# Side-chain changes in a nanobody designed against a bacterial thioesterase

The target was a bacterial thioesterase with the sequence: MDLAATLTFTVTDDDTAVAVGSGSLPVLGTPRLLAWCEAATCAAIDPTLADGSTSVGTRIQFEHLAASPVGAEVEVTATASYADGRLVRFVVAARHGHGGKVVASGEVTRVVVDAERFLGRL

The starting nanobody (VHH) had the sequence: EVQLVESGGGLVKPGGSLRLSCAASGFNFSRWDMAWFRQAPGKEREFVSAINFVGDIEYADSVKGRFTISRDNAKNSLYLQMNSLRAEDTAVYYCAADEEYDPYLDRQEDYDYWGQGTLVTVSS

This is the structural model for those sequences.
Amino acid sequence: MDLAATLTFTVTDDDTAVAVGSGSLPVLGTPRLLAWCEAATCAAIDPTLADGSTSVGTRIQFEHLAASPVGAEVEVTATASYADGRLVRFVVAARHGHGGKVVASGEVTRVVVDAERFLGRL
Amino acid sequence: EVQLVESGGGLVKPGGSLRLSCAASGFNFSRWDMAWFRQAPGKEREFVSAINFVGDIEYADSVKGRFTISRDNAKNSLYLQMNSLRAEDTAVYYCAADEEYDPYLDRQEDYDYWGQGTLVTVSS
């Protein structure tokens, strides 16, 4: 029930919208920030998984609400809001530091799969 | 023991409608992906429609707009509403179940459990 994780990232030149191809400005790219949020959902769920199991992202709702310049510290949290069998839904958020400006909010649904089977069925 | 029992097949004229049902037992229905496949005489079994455990739905192009898949988790039942039936819809229709979350819904080899089928004949 209480699956949660917090990760902290510092924005580098490789994380900007221009670097990842999602825009032309040297500020944190939305796709990279979403990837950090997904990393937090993985950090939350992974310790609960049996060997050979992993999870895949299936549904995402996400709002990128503030810009982060190179050098900014971004704290990302993921907290499970719903779990049923293989499905776990996470509320995700990003902020400039603890208690700071909201940078993003959203929801990520992950489904637990057997890794070998999933890849073998591609 | 997993069991899937189809019903609702029959003889219908072109343009008519039928509703197929699949009663499921022996597993937690709400957590499994469900599908309909069909096999016409002399042909390979083909995908008709699927609904995964989170409610995502797929249809074969040949039935899209005419068939509607649904599930009722309280009744452990899968349904296929078939409208505007055509002669080429004549086939045995199979209910299938997949315990795993697989990357594609339309792959028959991913479904480990199958019903015995119900015959739909569309004929003048």

The target site combined a largely nonpolar strand surface (Val56, Thr58, Leu87, Val111, Val113) with helical Phe118 and nearby Leu122. Its charges came from Asp84, Arg59, Arg86, Arg117 and Arg121. The nanobody met this site with all three CDR loops, chiefly CDR3. Residues are numbered sequentially along each chain, not by an antibody scheme. All structures and binding effects were computed rather than measured, and may be mistaken.

## 1. R31N and I57T

The mutant carrying R31N and I57T came out far behind the start in the prediction. In CDR1, Arg31 had formed a salt bridge with target Asp84 and rested against Gly85, whereas binder Ile57 had no stable contact. The mutant could not be placed confidently; losing the charge pair was a plausible cause.

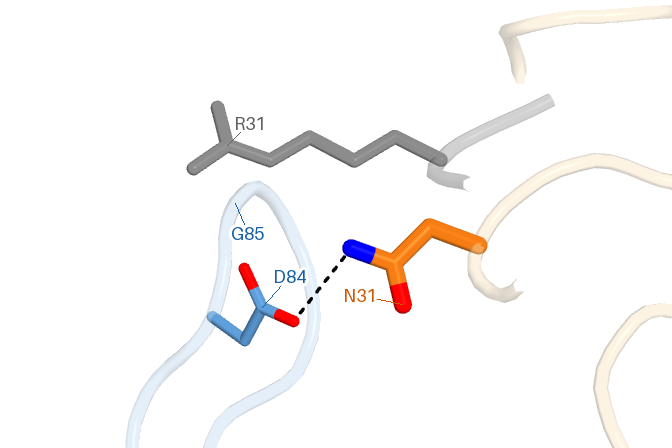
R31N beside target Asp84 and Gly85, with the old side chain gray, the new one orange and target residues blue. Only one of the repeated predictions is pictured each time, with dashes for its possible hydrogen bonds; the text counts only contacts that most of the models share.

## 2. E100Y and E109Y

Together, E100Y and E109Y were predicted to be very harmful. In CDR3, Glu100 had lain against target Arg117, and Glu109 had grazed target Arg121. No reliable binding mode emerged. Removing negative charge near these arginines may have mattered, but neither change was isolated.

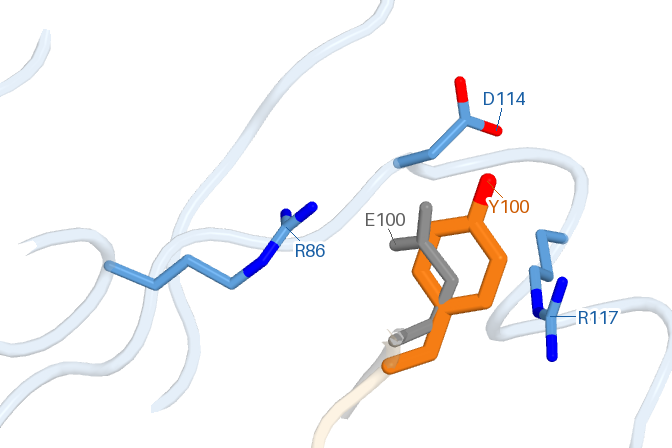
E100Y, overlaid on the earlier design's pose, with target Arg86, Asp114 and Arg117.

## 3. E100Q and D110Q

With E100Q and D110Q, the modelled interface deteriorated sharply. Binder Asp110 had formed a salt bridge with target Arg121 and a backbone hydrogen bond to target Arg117, which binder Glu100 also touched. Glutamine is polar but uncharged, so weaker attraction to this basic helix could explain why the mutant's placement was uncertain.

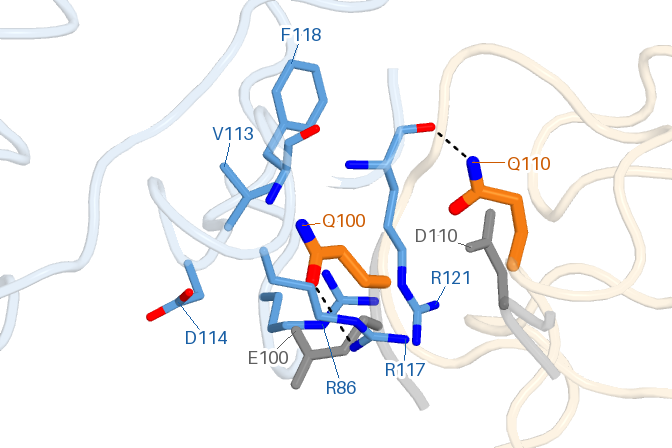
E100Q and D110Q near target Arg86, Arg117, Phe118 and Arg121.

## 4. R31S and E109Q

Combining R31S with E109Q put the mutant far behind in the prediction. Serine could not reproduce Arg31's salt bridge to target Asp84, while binder Glu109 had only brushed target Arg121. No dependable complex was obtained, and the parallel with mutant 1 suggested that Arg31 mattered.

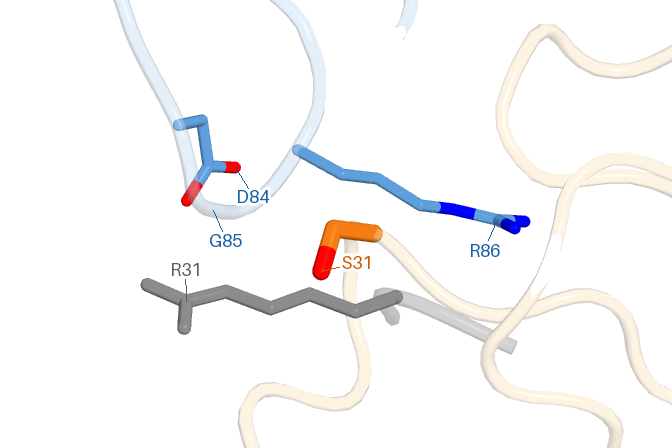
R31S with target Asp84, Gly85 and Arg86.

## 5. S30R and F53M

With S30R and F53M, the modelled interface improved greatly, and this mutant became the working design. Binder Ser30 had lacked a steady partner, but Arg30 formed a salt bridge with target Asp84. In CDR2, Phe53 had covered target Leu87 and Val111, whereas flexible Met53 lay against Arg86.

Elsewhere, binder Asn28 gained a hydrogen bond to target Asp84, binder Arg31 reached target Leu87, and binder Val54 made a backbone hydrogen bond to target Arg59. Both loops seemed to have settled more favorably, although the credit could not be divided between the changes.

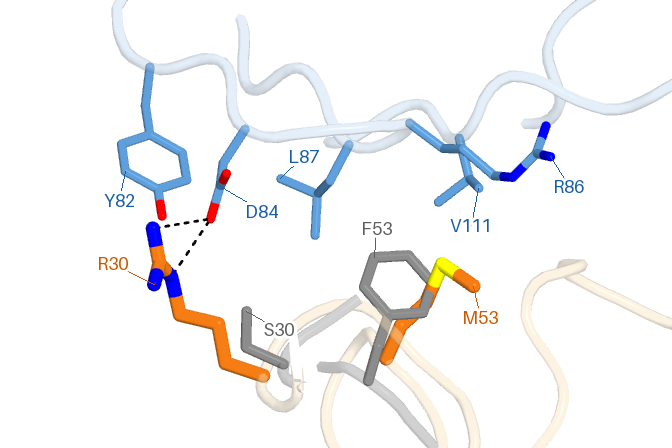
S30R and F53M among target Tyr82, Asp84, Arg86, Leu87 and Val111.

## 6. F29V and E100R

The pair F29V and E100R was predicted to be helpful and was carried forward. Binder position 29 made no lasting contact before or after. Arg100 still lay against target Arg117, but brought like charges together and gave up Glu100's salt bridge with target Arg86. Binder Arg31 shifted from target Leu87 to Gly85, and binder Asn28 lost its hydrogen bond. These contacts did not explain the gain.

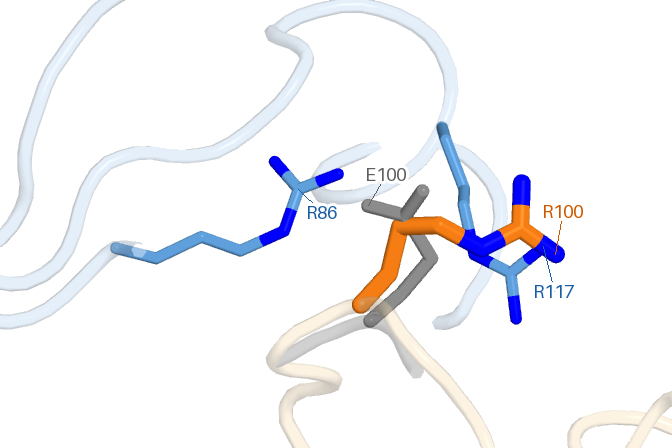
E100R beside target Arg86 and Arg117.

## 7. Y101N and D110E

The Y101N and D110E mutant fell far behind the working design in the prediction. Binder Tyr101 had spanned target Val56, Thr58, Val111, Val113 and Phe118, a surface that small, polar asparagine probably could not cover. Binder Glu110 retained the charge that had paired with target Arg121, but on a longer side chain. The model gave no trustworthy arrangement.

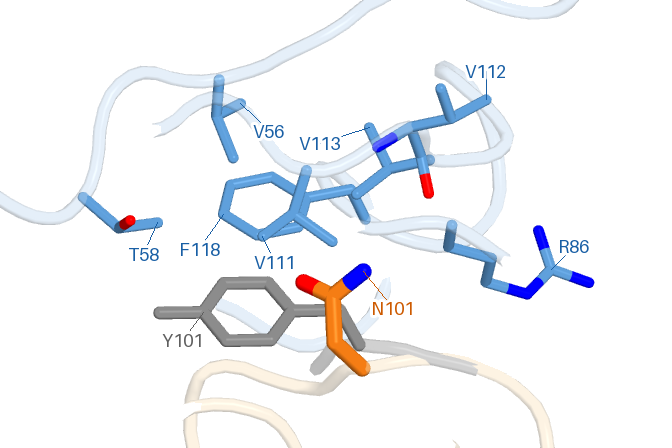
Y101N, superimposed on the earlier design's pose, with target Val56, Thr58, Val111, Val113 and Phe118.

## 8. G55S and P103L

Introducing G55S and P103L was predicted to be strongly harmful. Binder Pro103 had nestled against target Phe118, Arg121 and Leu122; leucine only skimmed Leu122. Binder Asp110 also lost its backbone hydrogen bond to target Arg117, while position 55 remained in marginal contact with target Arg59. Proline's rigid ring may have shaped CDR3 to fit the helix.

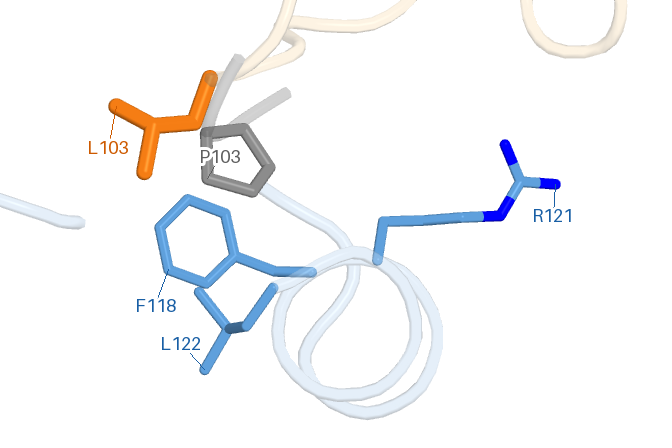
P103L with target Phe118, Arg121 and Leu122.

## 9. R31L and R100Q

After R31L and R100Q, the modelled interface deteriorated markedly. Binder Leu31 still touched target Asp84, but without the salt bridge or the contact with Gly85. Binder Gln100 stayed against target Arg117 and removed the like-charge pairing. Binder Asp98, Asp102 and Asp110 all gained interactions with target Arg121, which apparently did not compensate for losing Arg31.

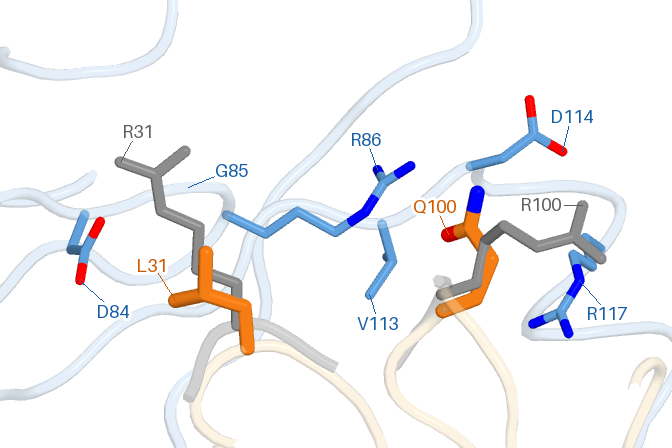
R31L and R100Q near target Asp84, Gly85, Arg86 and Arg117.

## 10. R100E and D102L

Pairing R100E with D102L was predicted to be harmless but brought no clear gain, so the working design was retained. Binder Glu100 formed salt bridges with target Arg86 and Arg117, while Leu102 exchanged Asp102's bridge to Arg117 for packing against target Arg121. Among the binder's other acids, Asp98 switched from Arg117 to Arg121, Glu99 engaged Arg117, and Asp110 lost its bridge to Arg121. The gains and losses appeared to cancel.

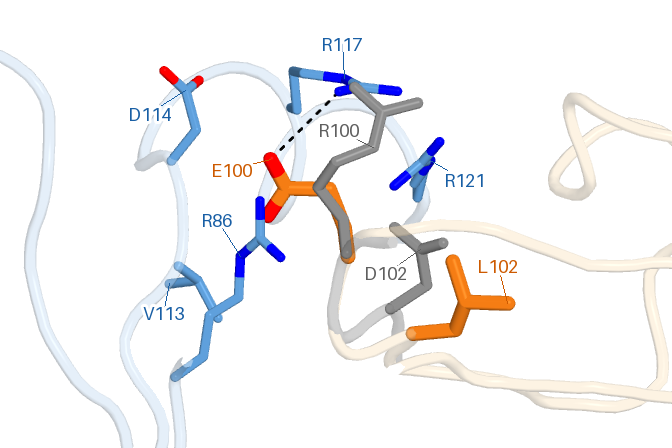
R100E and D102L with target Arg86, Arg117 and Arg121.

## 11. R31Q and D102S

The prediction placed the R31Q and D102S mutant far behind. Binder Gln31 stayed against target Asp84 and Gly85, but offered a hydrogen bond in place of the salt bridge. Binder Ser102 lost the bridge to target Arg117 without finding another partner, and neighbouring Pro103 slipped off target Arg121. Neutral polar groups seemed poor substitutes when both charge pairs were removed together.

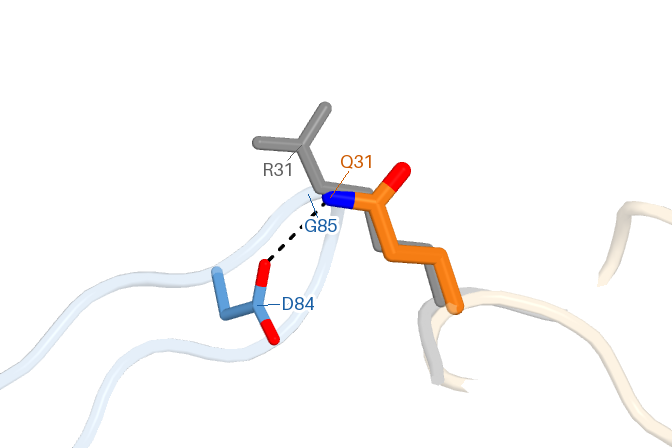
R31Q beside target Asp84 and Gly85.

## 12. E99N and Y101N

The combination of E99N and Y101N was predicted to be severely harmful. Binder Glu99 had held target Arg86 through a salt bridge and a backbone hydrogen bond, and Tyr101 had covered the nonpolar strand surface. As in mutant 7, no convincing complex resulted, again implicating the aromatic ring without isolating it.

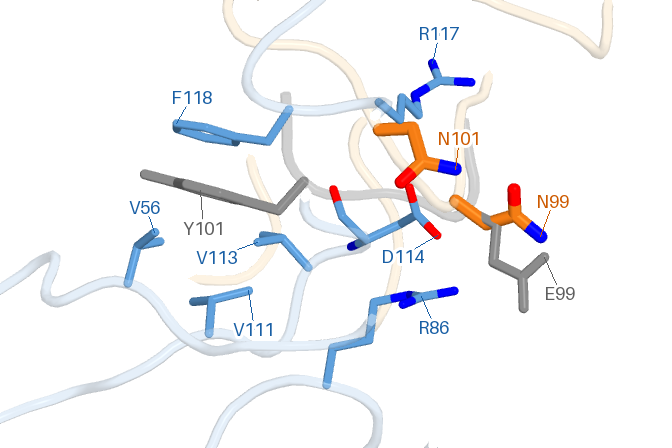
E99N and Y101N, laid over the earlier design's pose, with target Val56, Arg86, Val111, Val113 and Phe118.

## 13. E99I and R107Y

With E99I and R107Y, the mutant came out far behind in the prediction. Isoleucine could not replace Glu99's charge pairing with target Arg86, and binder Arg107 had donated a hydrogen bond to the backbone of target Arg121. Either loss might explain why the nanobody's position was left unresolved.

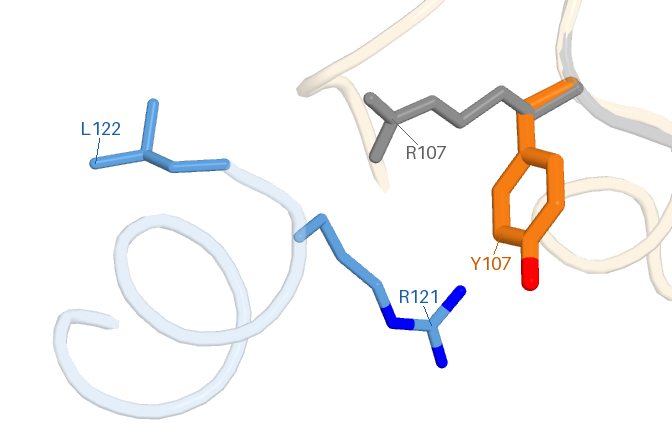
R107Y, placed on the earlier design's pose, with target Arg121 and Leu122.

## 14. D33T and R100Y

The D33T and R100Y mutant came out ahead in the prediction and became the working design. Binder Tyr100 lay against target Arg86 and Arg117, plausibly because an aromatic ring can pack against arginines without the repulsion expected of Arg100. Binder Asp110 lost its packing against target Arg121 but kept the salt bridge.

Binder position 33 had no persistent contact in either form, though an indirect contribution remained possible. Tyr100 had also appeared in mutant 2, suggesting that E109Y or the different background accounted for that result.

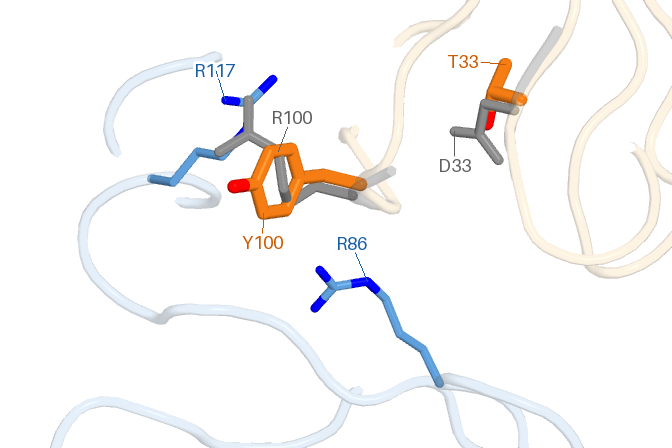
D33T and R100Y with target Arg86 and Arg117.

## 15. Y100W and Y101V

With Y100W and Y101V, the modelled interface deteriorated. Binder Trp100 kept the contacts with target Arg86 and Arg117 and added Asp114. Binder Val101 still touched target Val111 and Val113, but no longer reached Val56, Thr58 or Phe118. Position 101 therefore seemed to need size as well as nonpolar character.

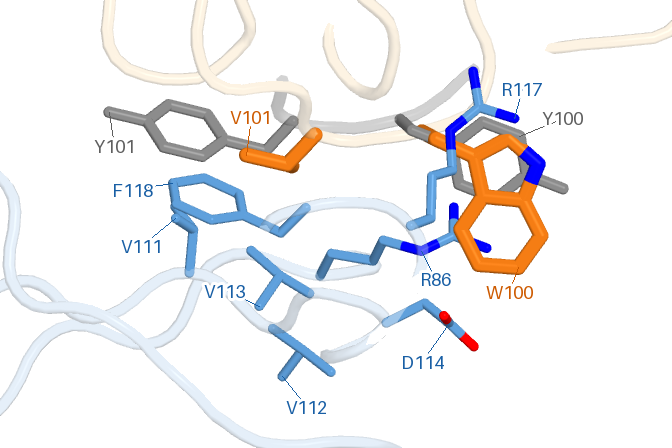
Y100W and Y101V among target Arg86, Val111, Val113, Asp114, Arg117 and Phe118.

## 16. M53W and P103K

Jointly, M53W and P103K were predicted to be highly harmful. Binder Met53 had rested on target Arg86, and Pro103 on target Phe118, Arg121 and Leu122. The mutant could not be positioned reliably. Tryptophan may have been too bulky, while lysine removed proline's constraint and would have brought positive charge close to Arg121.

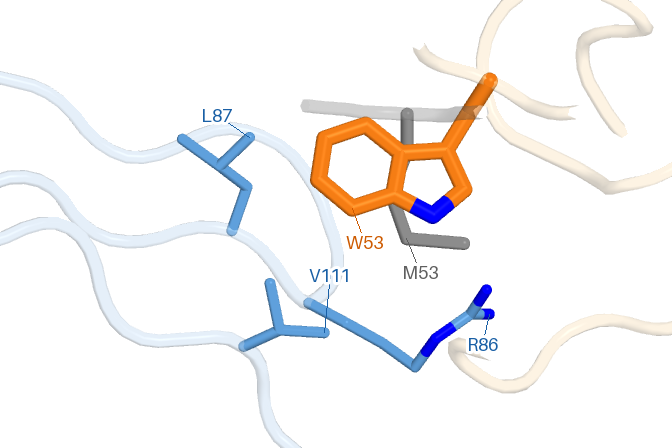
M53W near target Arg86, Leu87 and Val111.

## The resulting design and the target's preferences

Mutant 14 was the best design overall, far ahead of the start in the prediction and with a confidently modelled interface. It carried S30R, F53M, F29V, D33T and, by way of arginine, E100Y.

Its sequence was: EVQLVESGGGLVKPGGSLRLSCAASGFNVRRWTMAWFRQAPGKEREFVSAINMVGDIEYADSVKGRFTISRDNAKNSLYLQMNSLRAEDTAVYYCAADEYYDPYLDRQEDYDYWGQGTLVTVSS

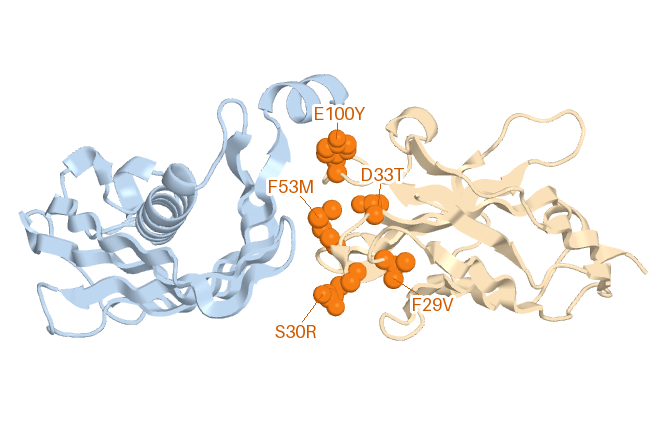
The whole final complex, with the target pale blue, the binder pale orange and side chains that differ from the start as orange spheres.

The predictions favored a binder with close nonpolar packing supported by complementary charges. In CDR3, this meant a large aromatic residue, Tyr101, over the target's valines and Phe118, and compact Pro103 against target Phe118, Arg121 and Leu122. In CDR1, it meant arginines at 30 and 31 facing target Asp84. The target's arginines were met by binder acids: Arg59 by Asp56, Arg86 by Glu99, Arg117 by Asp98 and Asp102, and Arg121 by Asp110. Binder position 100 was more permissive, with tyrosine there joining Met53 against target Arg86 in the best design.

The predictions argued against neutralizing binder Arg31 or Glu99, shrinking Tyr101, or replacing Pro103 or Asp110. Both mutants that altered Glu109 also fared poorly. Because every mutant carried two changes, these preferences were inferred from recurring patterns rather than isolated effects.